The target is Coil containing protein.

Target sequence: MREDKELARLKRKIDRLIAKCDRKSHEFNDFEIATIRRIAHAESINDLNYLVSISIQMIFDTHKIR

Starting binder, a 93-residue minibinder: SEIKEEIFKKLEELREIVREYKENSDEEKKEEIRKMYRSVLEEIKDLVEKLSDSPKKEEIIDFLKHLAKSDDERTLKISEKGIEPLKELVRQI

Backbone model:
């Protein structure tokens, strides 16, 4: 249950990332797209491995998503 | 292990490649550095393939495949930040 809430929170944060990049006409590169799709496909926060978790955090940092 | 030590050496080469990219403004030189980046990534992947089979090995290979999809500045910066996490996972294999 806590894990479902964490995944939902992460997916909402990705929605904010996408909306921000749309507003600024900023395109994602192929690495970013692959990472976002991997998370969109996840059914539990535990489906995300260490490097995927690091990758999305780095993408949030790059695009200044809190 | 000799394979792990070679992987660590190549990861340090990757760090230097990214540093050189950030320090250069000449587009012709930057294109040469991007070619070195792609080559070093492939070398690291080939070395990791030689490690013992494990979920950690597959995680590393998958990450390297995704890194290889782009060679823009953002991807190079991400690869640099991934070096210590990669070393950590390799140590655990």

Every structure and outcome here comes from computer prediction, with nothing measured in the laboratory.

## Mutant 1: E59A

Does the E59A mutant gain or lose predicted affinity for the target?

Result: It loses a great deal of predicted affinity. In the starting design, E59 on the binder's third helix lies against target N49 and L51 and hydrogen bonds to the backbone of target Y50 and L51. Alanine has neither the reach nor the carboxylate for this, so the swap may remove an anchor. The mutant cannot be placed reliably on the target, and the starting design stays.

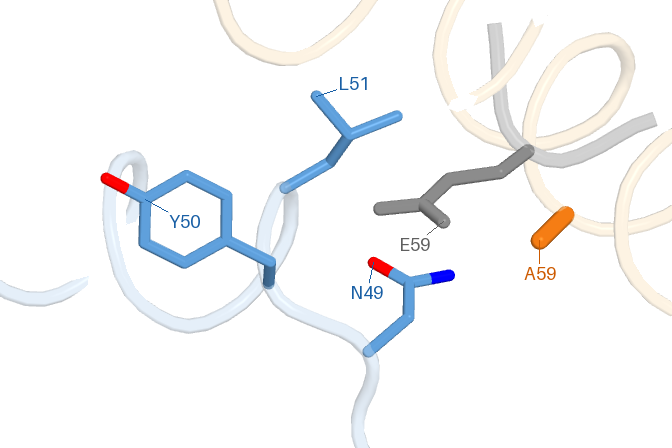
E59A near target N49, Y50 and L51, with the old side chain in gray, the new one in orange and target residues in blue. These views use one predicted model apiece and draw its polar contacts as dashes; the discussion ignores those that don't recur across predictions.

## Mutant 2: T75H

Does predicted binding rise after T75H?

Result: No, it is predicted to fall sharply. T75, on the binder's fourth helix, hydrogen bonds to target N29. The bulkier histidine instead touches target M58 and hydrogen bonds to its backbone and to target T62. The binder shifts, and its E59 loses hold of the target's Y50 and L51 backbone. The new contacts apparently cannot replace the N29 bond and the original seating, and the swap is dropped.

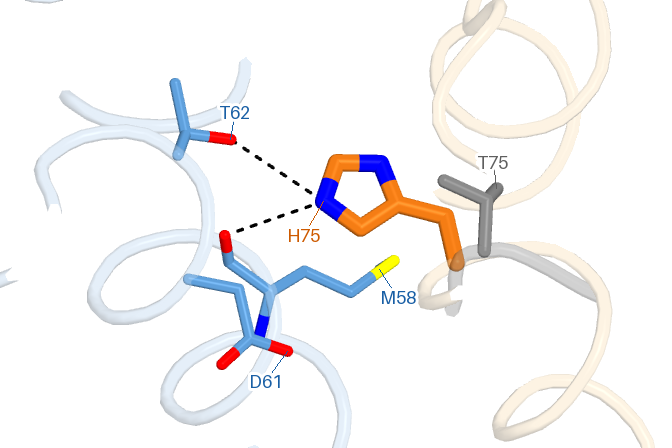
T75H near target M58, D61 and T62, with the old binder laid onto the mutant's pose.

## Mutant 3: R74E

True or false: R74E is predicted to make the binder weaker.

Result: True, predicted binding weakens. R74, on the binder's fourth helix, forms a salt bridge with target E32, hydrogen bonds to target H63 and the backbone of E27, and rests against target T62. Glutamate still touches E32 and T62 but loses the polar links, which probably explains the decline. It also puts a negative charge beside E32. Arginine stays.

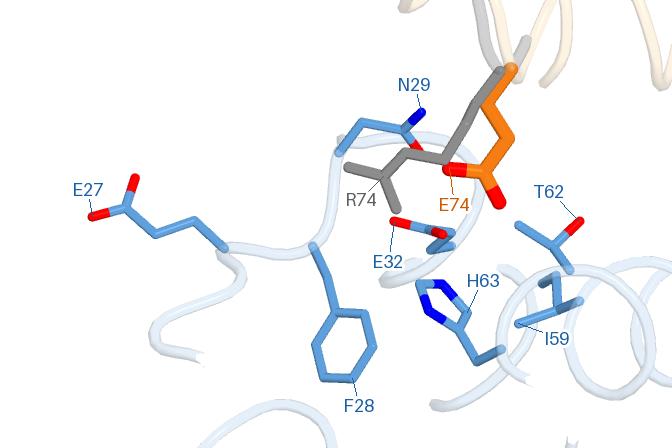
R74E among target E27, N29, E32, T62 and H63.

## Mutant 4: D62E

Could D62E weaken the modelled interaction with the target?

Result: Unlikely; it is predicted to strengthen it. D62, on the binder's third helix, forms a salt bridge with target R38. Glutamate keeps that bridge, also lies against R38 and adds a hydrogen bond to target N49. Its extra methylene group seems to give the same charge a more useful reach. The D62E mutant becomes the best design so far, and the next swaps are made on it.

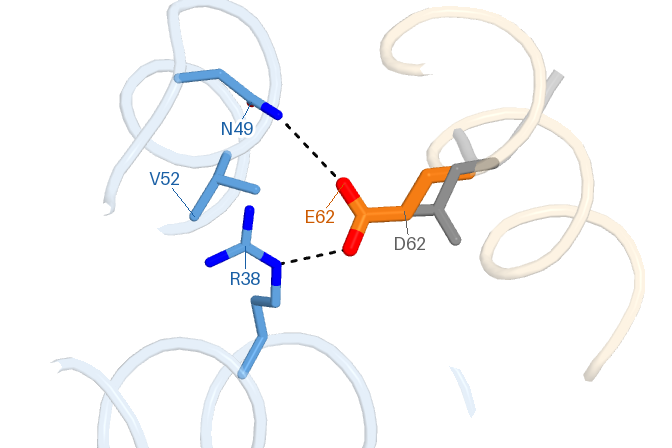
D62E near target R38, N49 and V52.

## Mutant 5: L89F

Is predicted binding lost with L89F?

Result: Yes, it declines steeply in the model. L89, late in the binder's fourth helix, nestles against target Y50 and L51. Phenylalanine is also hydrophobic, but its broad, rigid ring may not suit a space that fits leucine. No dependable pose emerges to check that idea, and leucine is kept.

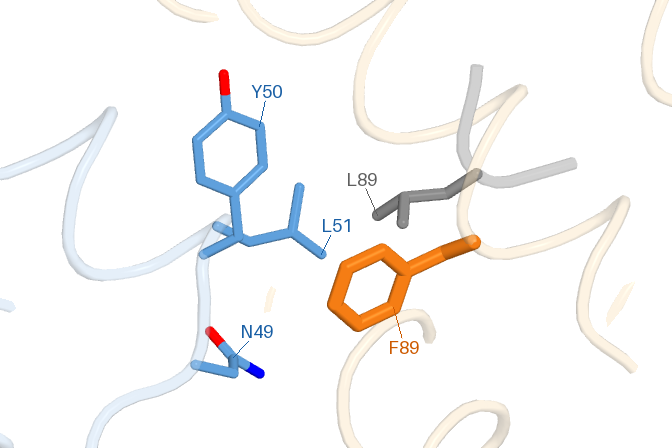
L89F near target N49, Y50 and L51.

## Mutant 6: K81L

Does the K81L mutant gain or lose affinity in the prediction?

Result: Its predicted affinity drops greatly. K81, on the binder's fourth helix, lies against target M58, and so does the leucine. Elsewhere, binder E62 loses its hydrogen bond to target N49, and binder K69 loses touch with target A34. These small changes do not readily explain so large a drop. Lysine stays.

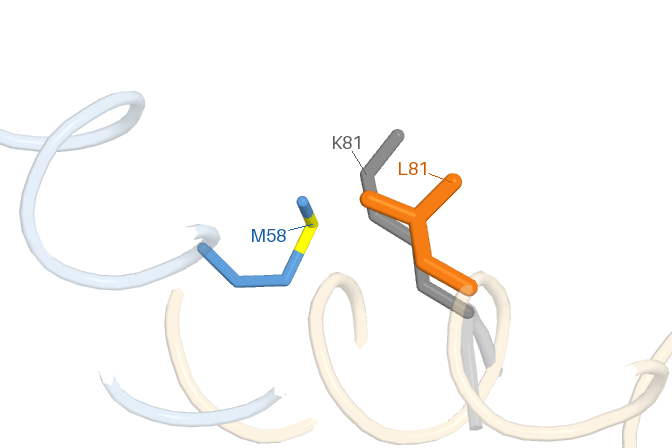
K81L beside target M58.

## Mutant 7: R74L

Does computed binding rise after R74L?

Result: No, computed binding falls. Leucine touches target E32 and T62 but cannot make arginine's salt bridge or hydrogen bonds. Binder E62 also loses some contact with target R38 and N49, as does binder K69 with target A34. Since a neutral residue does worse here just as glutamate does, the missing polar links are a likelier common cause than charge repulsion. The swap is dropped.

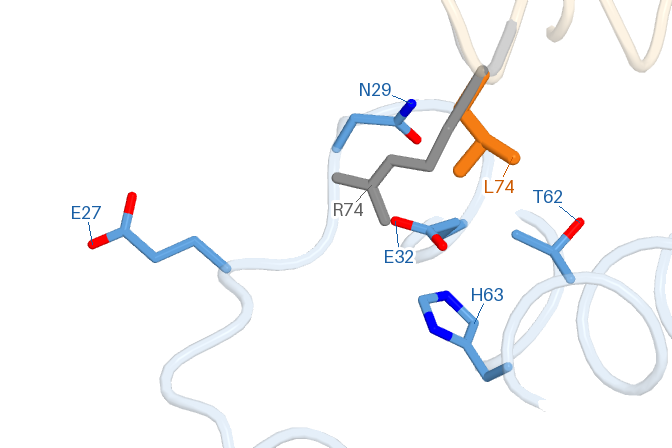
R74L among target E27, N29, E32, T62 and H63.

## Mutant 8: I78T

True or false: I78T makes the binder weaker in the model.

Result: True, it is predicted to be weaker. I78, on the binder's fourth helix, sits against the hydrophobic target residues F31 and M58. The smaller, polar threonine leaves F31 and only grazes target M58 and T62. Other contacts rearrange, including a new salt bridge from binder K81 to target D61, but apparently do not make up for the poorer hydrophobic fit. Isoleucine stays.

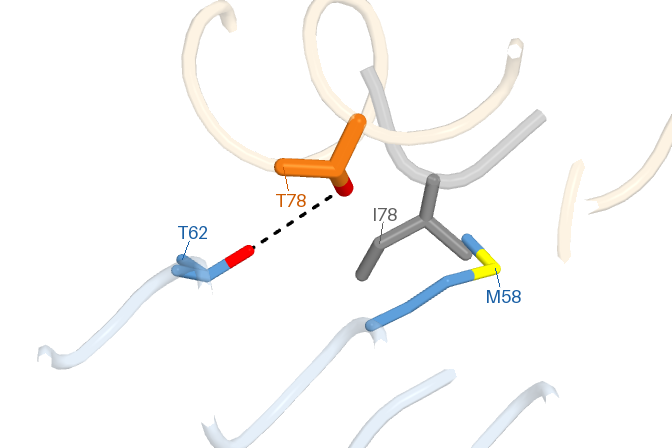
I78T near target M58 and T62, with the old binder laid onto the mutant's pose.

## Mutant 9: E59A

Could E59A weaken the predicted interaction now that the binder carries D62E?

Result: Yes, it is predicted to weaken it greatly. This time there is a pose to inspect. Alanine touches only target N49, the hydrogen bonds to the target's Y50 and L51 backbone are gone, and binder P85 loses contact with Y50. This supports the idea that E59 secures this end of the interface, and it is retained.

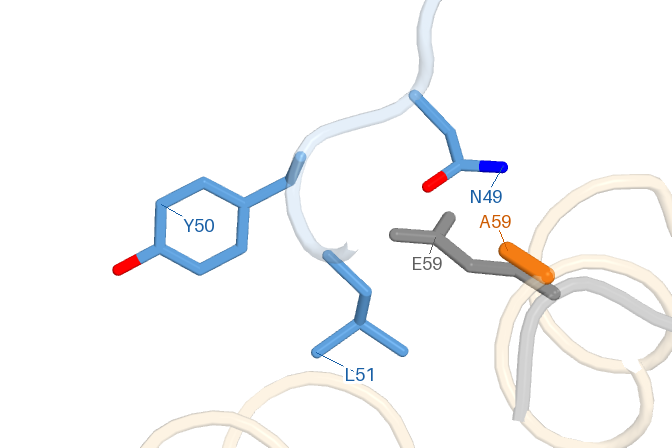
E59A in the D62E binder, near target N49, Y50 and L51.

## Mutant 10: L67M

Is modelled binding lost with L67M?

Result: Yes, modelled binding declines heavily. L67, on the binder's third helix, rests against target F31. Methionine is similarly greasy but unbranched and more flexible, so it may support the aromatic ring less well. The mutant's placement is too uncertain to confirm this, and leucine stays.

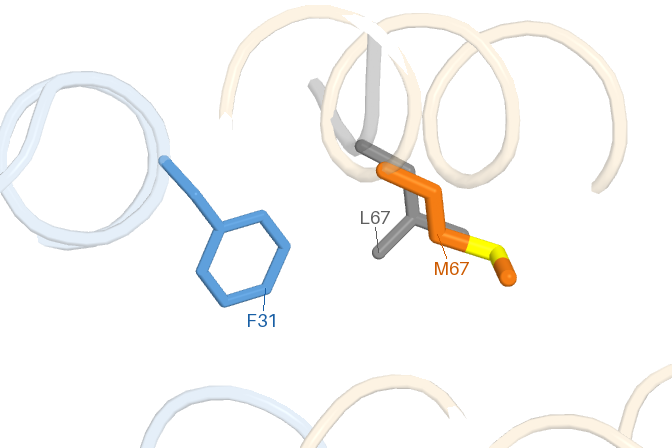
L67M beside target F31, with the mutant laid onto the earlier design's pose.

## Mutant 11: H66D

Does the H66D mutant gain or lose predicted affinity?

Result: It gains predicted affinity. H66, on the binder's third helix, touches target F31 and A34. Aspartate gives up A34, keeps F31 and forms a salt bridge with target R38. Sitting one helical turn from binder E62, it lets the two acids share that arginine. This seems to outweigh the costs: binder K69 leaves target A34 and comes near the like charge of R38, and binder R74 loses its hydrogen bond to target H63. The best design so far now carries D62E and H66D.

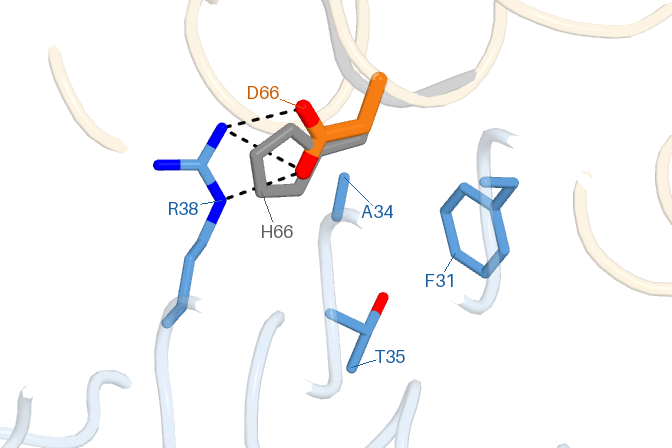
H66D near target F31, A34, T35 and R38.

## Mutant 12: E59A

Does predicted binding rise after E59A, with both D62E and H66D in place?

Result: No, the prediction falls a long way. Alanine again touches only target N49 and cannot bond to the backbone of target Y50 and L51. Binder L86 picks up a contact with L51, and binder K69 moves away from target R38, but neither change appears to compensate. The added pairing with R38 does not seem to make E59 dispensable, so it stays.

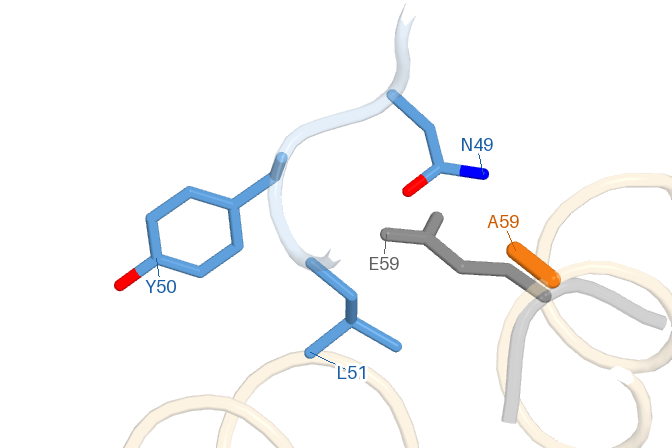
E59A in the D62E and H66D binder, near target N49, Y50 and L51.

## Mutant 13: R74L

True or false: R74L is predicted to weaken the binder that carries H66D.

Result: True, predicted binding is weaker. Leucine still touches target E32 and T62, but the salt bridge to E32 and the hydrogen bond to the target's E27 backbone disappear. The bond to target H63 is already absent and no other contacts change, which points to those lost links as the cause. Arginine is kept.

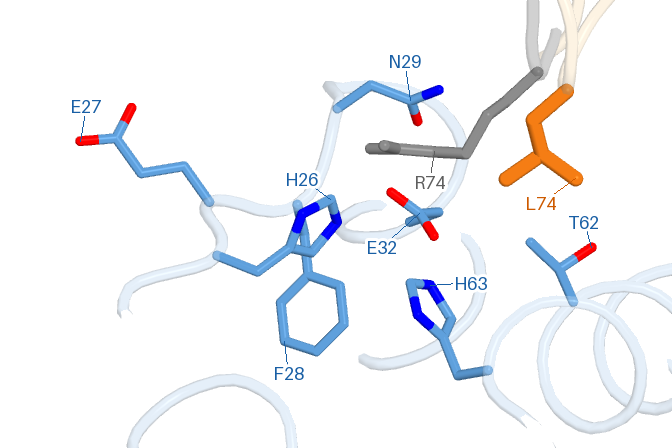
R74L in the D62E and H66D binder, near target E27, E32, T62 and H63.

## Mutant 14: I78V

Could I78V weaken the computed interaction?

Result: Yes, it likely weakens it severely. Valine, one carbon smaller than isoleucine, still touches target F31 and M58. Its neighbors adjust: binder F63 loses F31, while binder T75 and S70 gain contacts with it. Together with the threonine result, this suggests that the site needs isoleucine's full bulk, though the contacts do not explain the size of this drop. The swap is dropped.

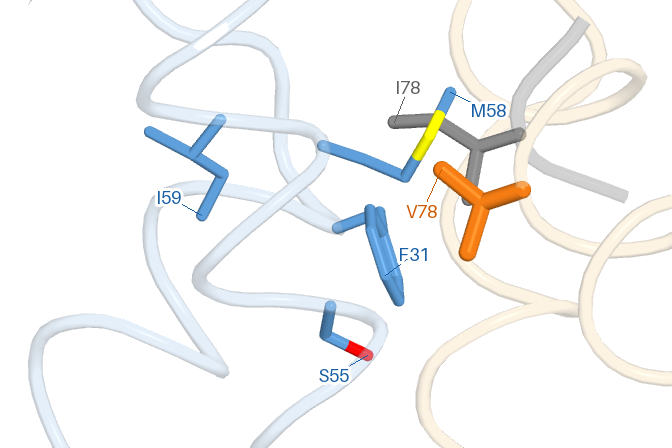
I78V near target F31, S55, M58 and I59.

## Mutant 15: K35R

Is predicted binding lost with K35R?

Result: No, predicted binding is preserved at about the same level. Position 35 is on the binder's second helix, and neither lysine nor arginine makes lasting contact with the target. Exchanging one positive residue for another away from the interface would be expected to matter little. The best design so far keeps K35.

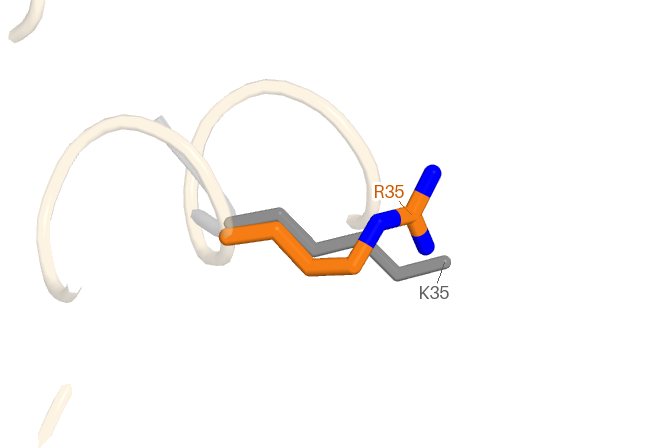
K35R, with no target residue close enough to be drawn.

## Mutant 16: T75V

Does the T75V mutant gain or lose modelled affinity?

Result: It loses much of its modelled affinity. Valine has nearly threonine's shape, with a methyl in place of the hydroxyl. It touches target F31 but cannot hydrogen bond to target N29. Histidine also gives up that bond, so the hydroxyl's link to N29 is probably what matters here. Threonine stays.

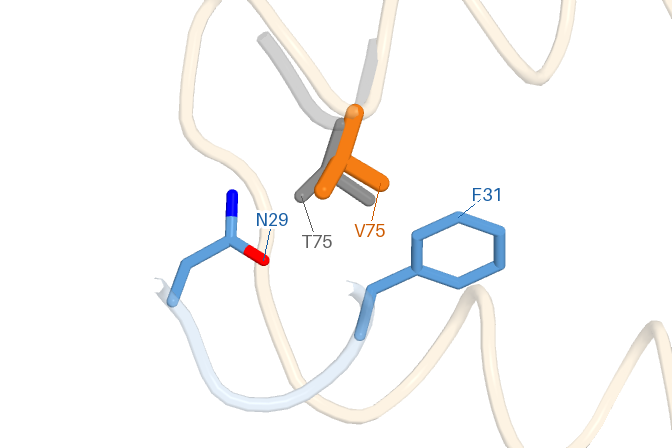
T75V near target N29 and F31.

## Mutant 17: L89M

Does predicted binding rise after L89M?

Result: No, it is predicted to fall. Methionine keeps leucine's contacts with target Y50 and L51, and binder L86 gains one with L51, so the contacts alone do not explain the decline. It is milder than with phenylalanine, and the two results suggest a preference for leucine's compact, branched shape. Leucine is retained.

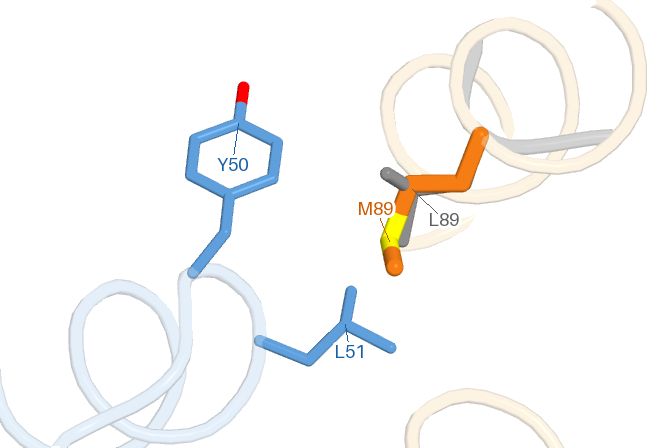
L89M beside target Y50 and L51.

## Mutant 18: E59S

True or false: E59S is predicted to make the binder weaker.

Result: True, it becomes much weaker in the prediction. Serine touches target N49 and hydrogen bonds to it, but makes none of glutamate's bonds to the backbone of target Y50 and L51. Binder L89 also loses contact with Y50. As with alanine, a short side chain seems unable to reach that backbone, even when it is polar. E59 stays.

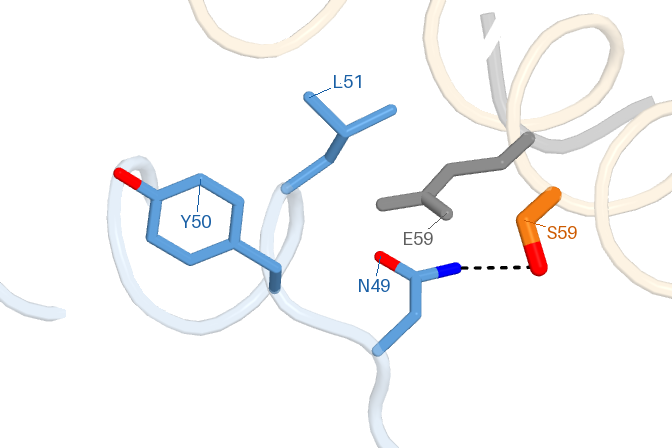
E59S near target N49, Y50 and L51.

## The best design

The best design overall carries D62E and H66D. Its predicted binding is far better than that of the starting design, and its interface is modelled with confidence.

Final sequence: SEIKEEIFKKLEELREIVREYKENSDEEKKEEIRKMYRSVLEEIKDLVEKLSDSPKKEEIIEFLKDLAKSDDERTLKISEKGIEPLKELVRQI

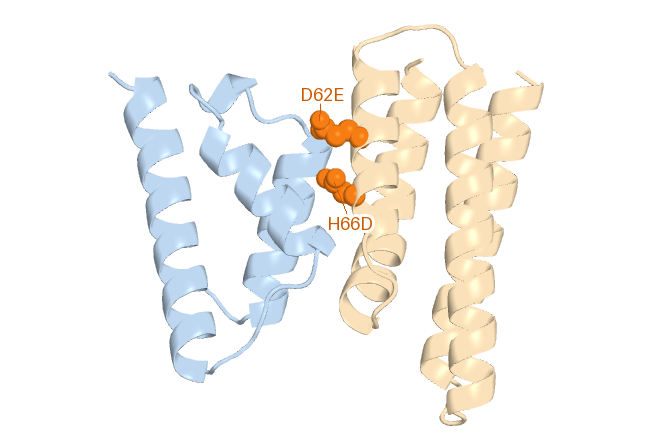
The whole final complex, with the target in pale blue, the binder in pale orange and the side chains of D62E and H66D as orange spheres.

## What this target wants

The predictions favor acidic side chains facing target R38, with glutamate at binder position 62 and aspartate at 66. They also favor specific polar links on the binder's third and fourth helices: E59 to the backbone of target Y50 and L51, R74 to target E32 and the E27 backbone, and T75 to target N29.

The hydrophobic contacts appear to depend on shape. The predictions prefer binder L67 against target F31, I78 against target F31 and M58, and L89 against target Y50 and L51. Binder K81 also does better than leucine beside M58, for unclear reasons. Binder F63, K69, S70, D72, P85 and E88 contact the target too, but no swap tests them.

The predictions argue against shortening binder residue 59, removing the positive charge at 74, giving up the hydroxyl at 75 or shrinking 78. They also discourage methionine at 67 and methionine or phenylalanine at 89, conservative as those swaps look.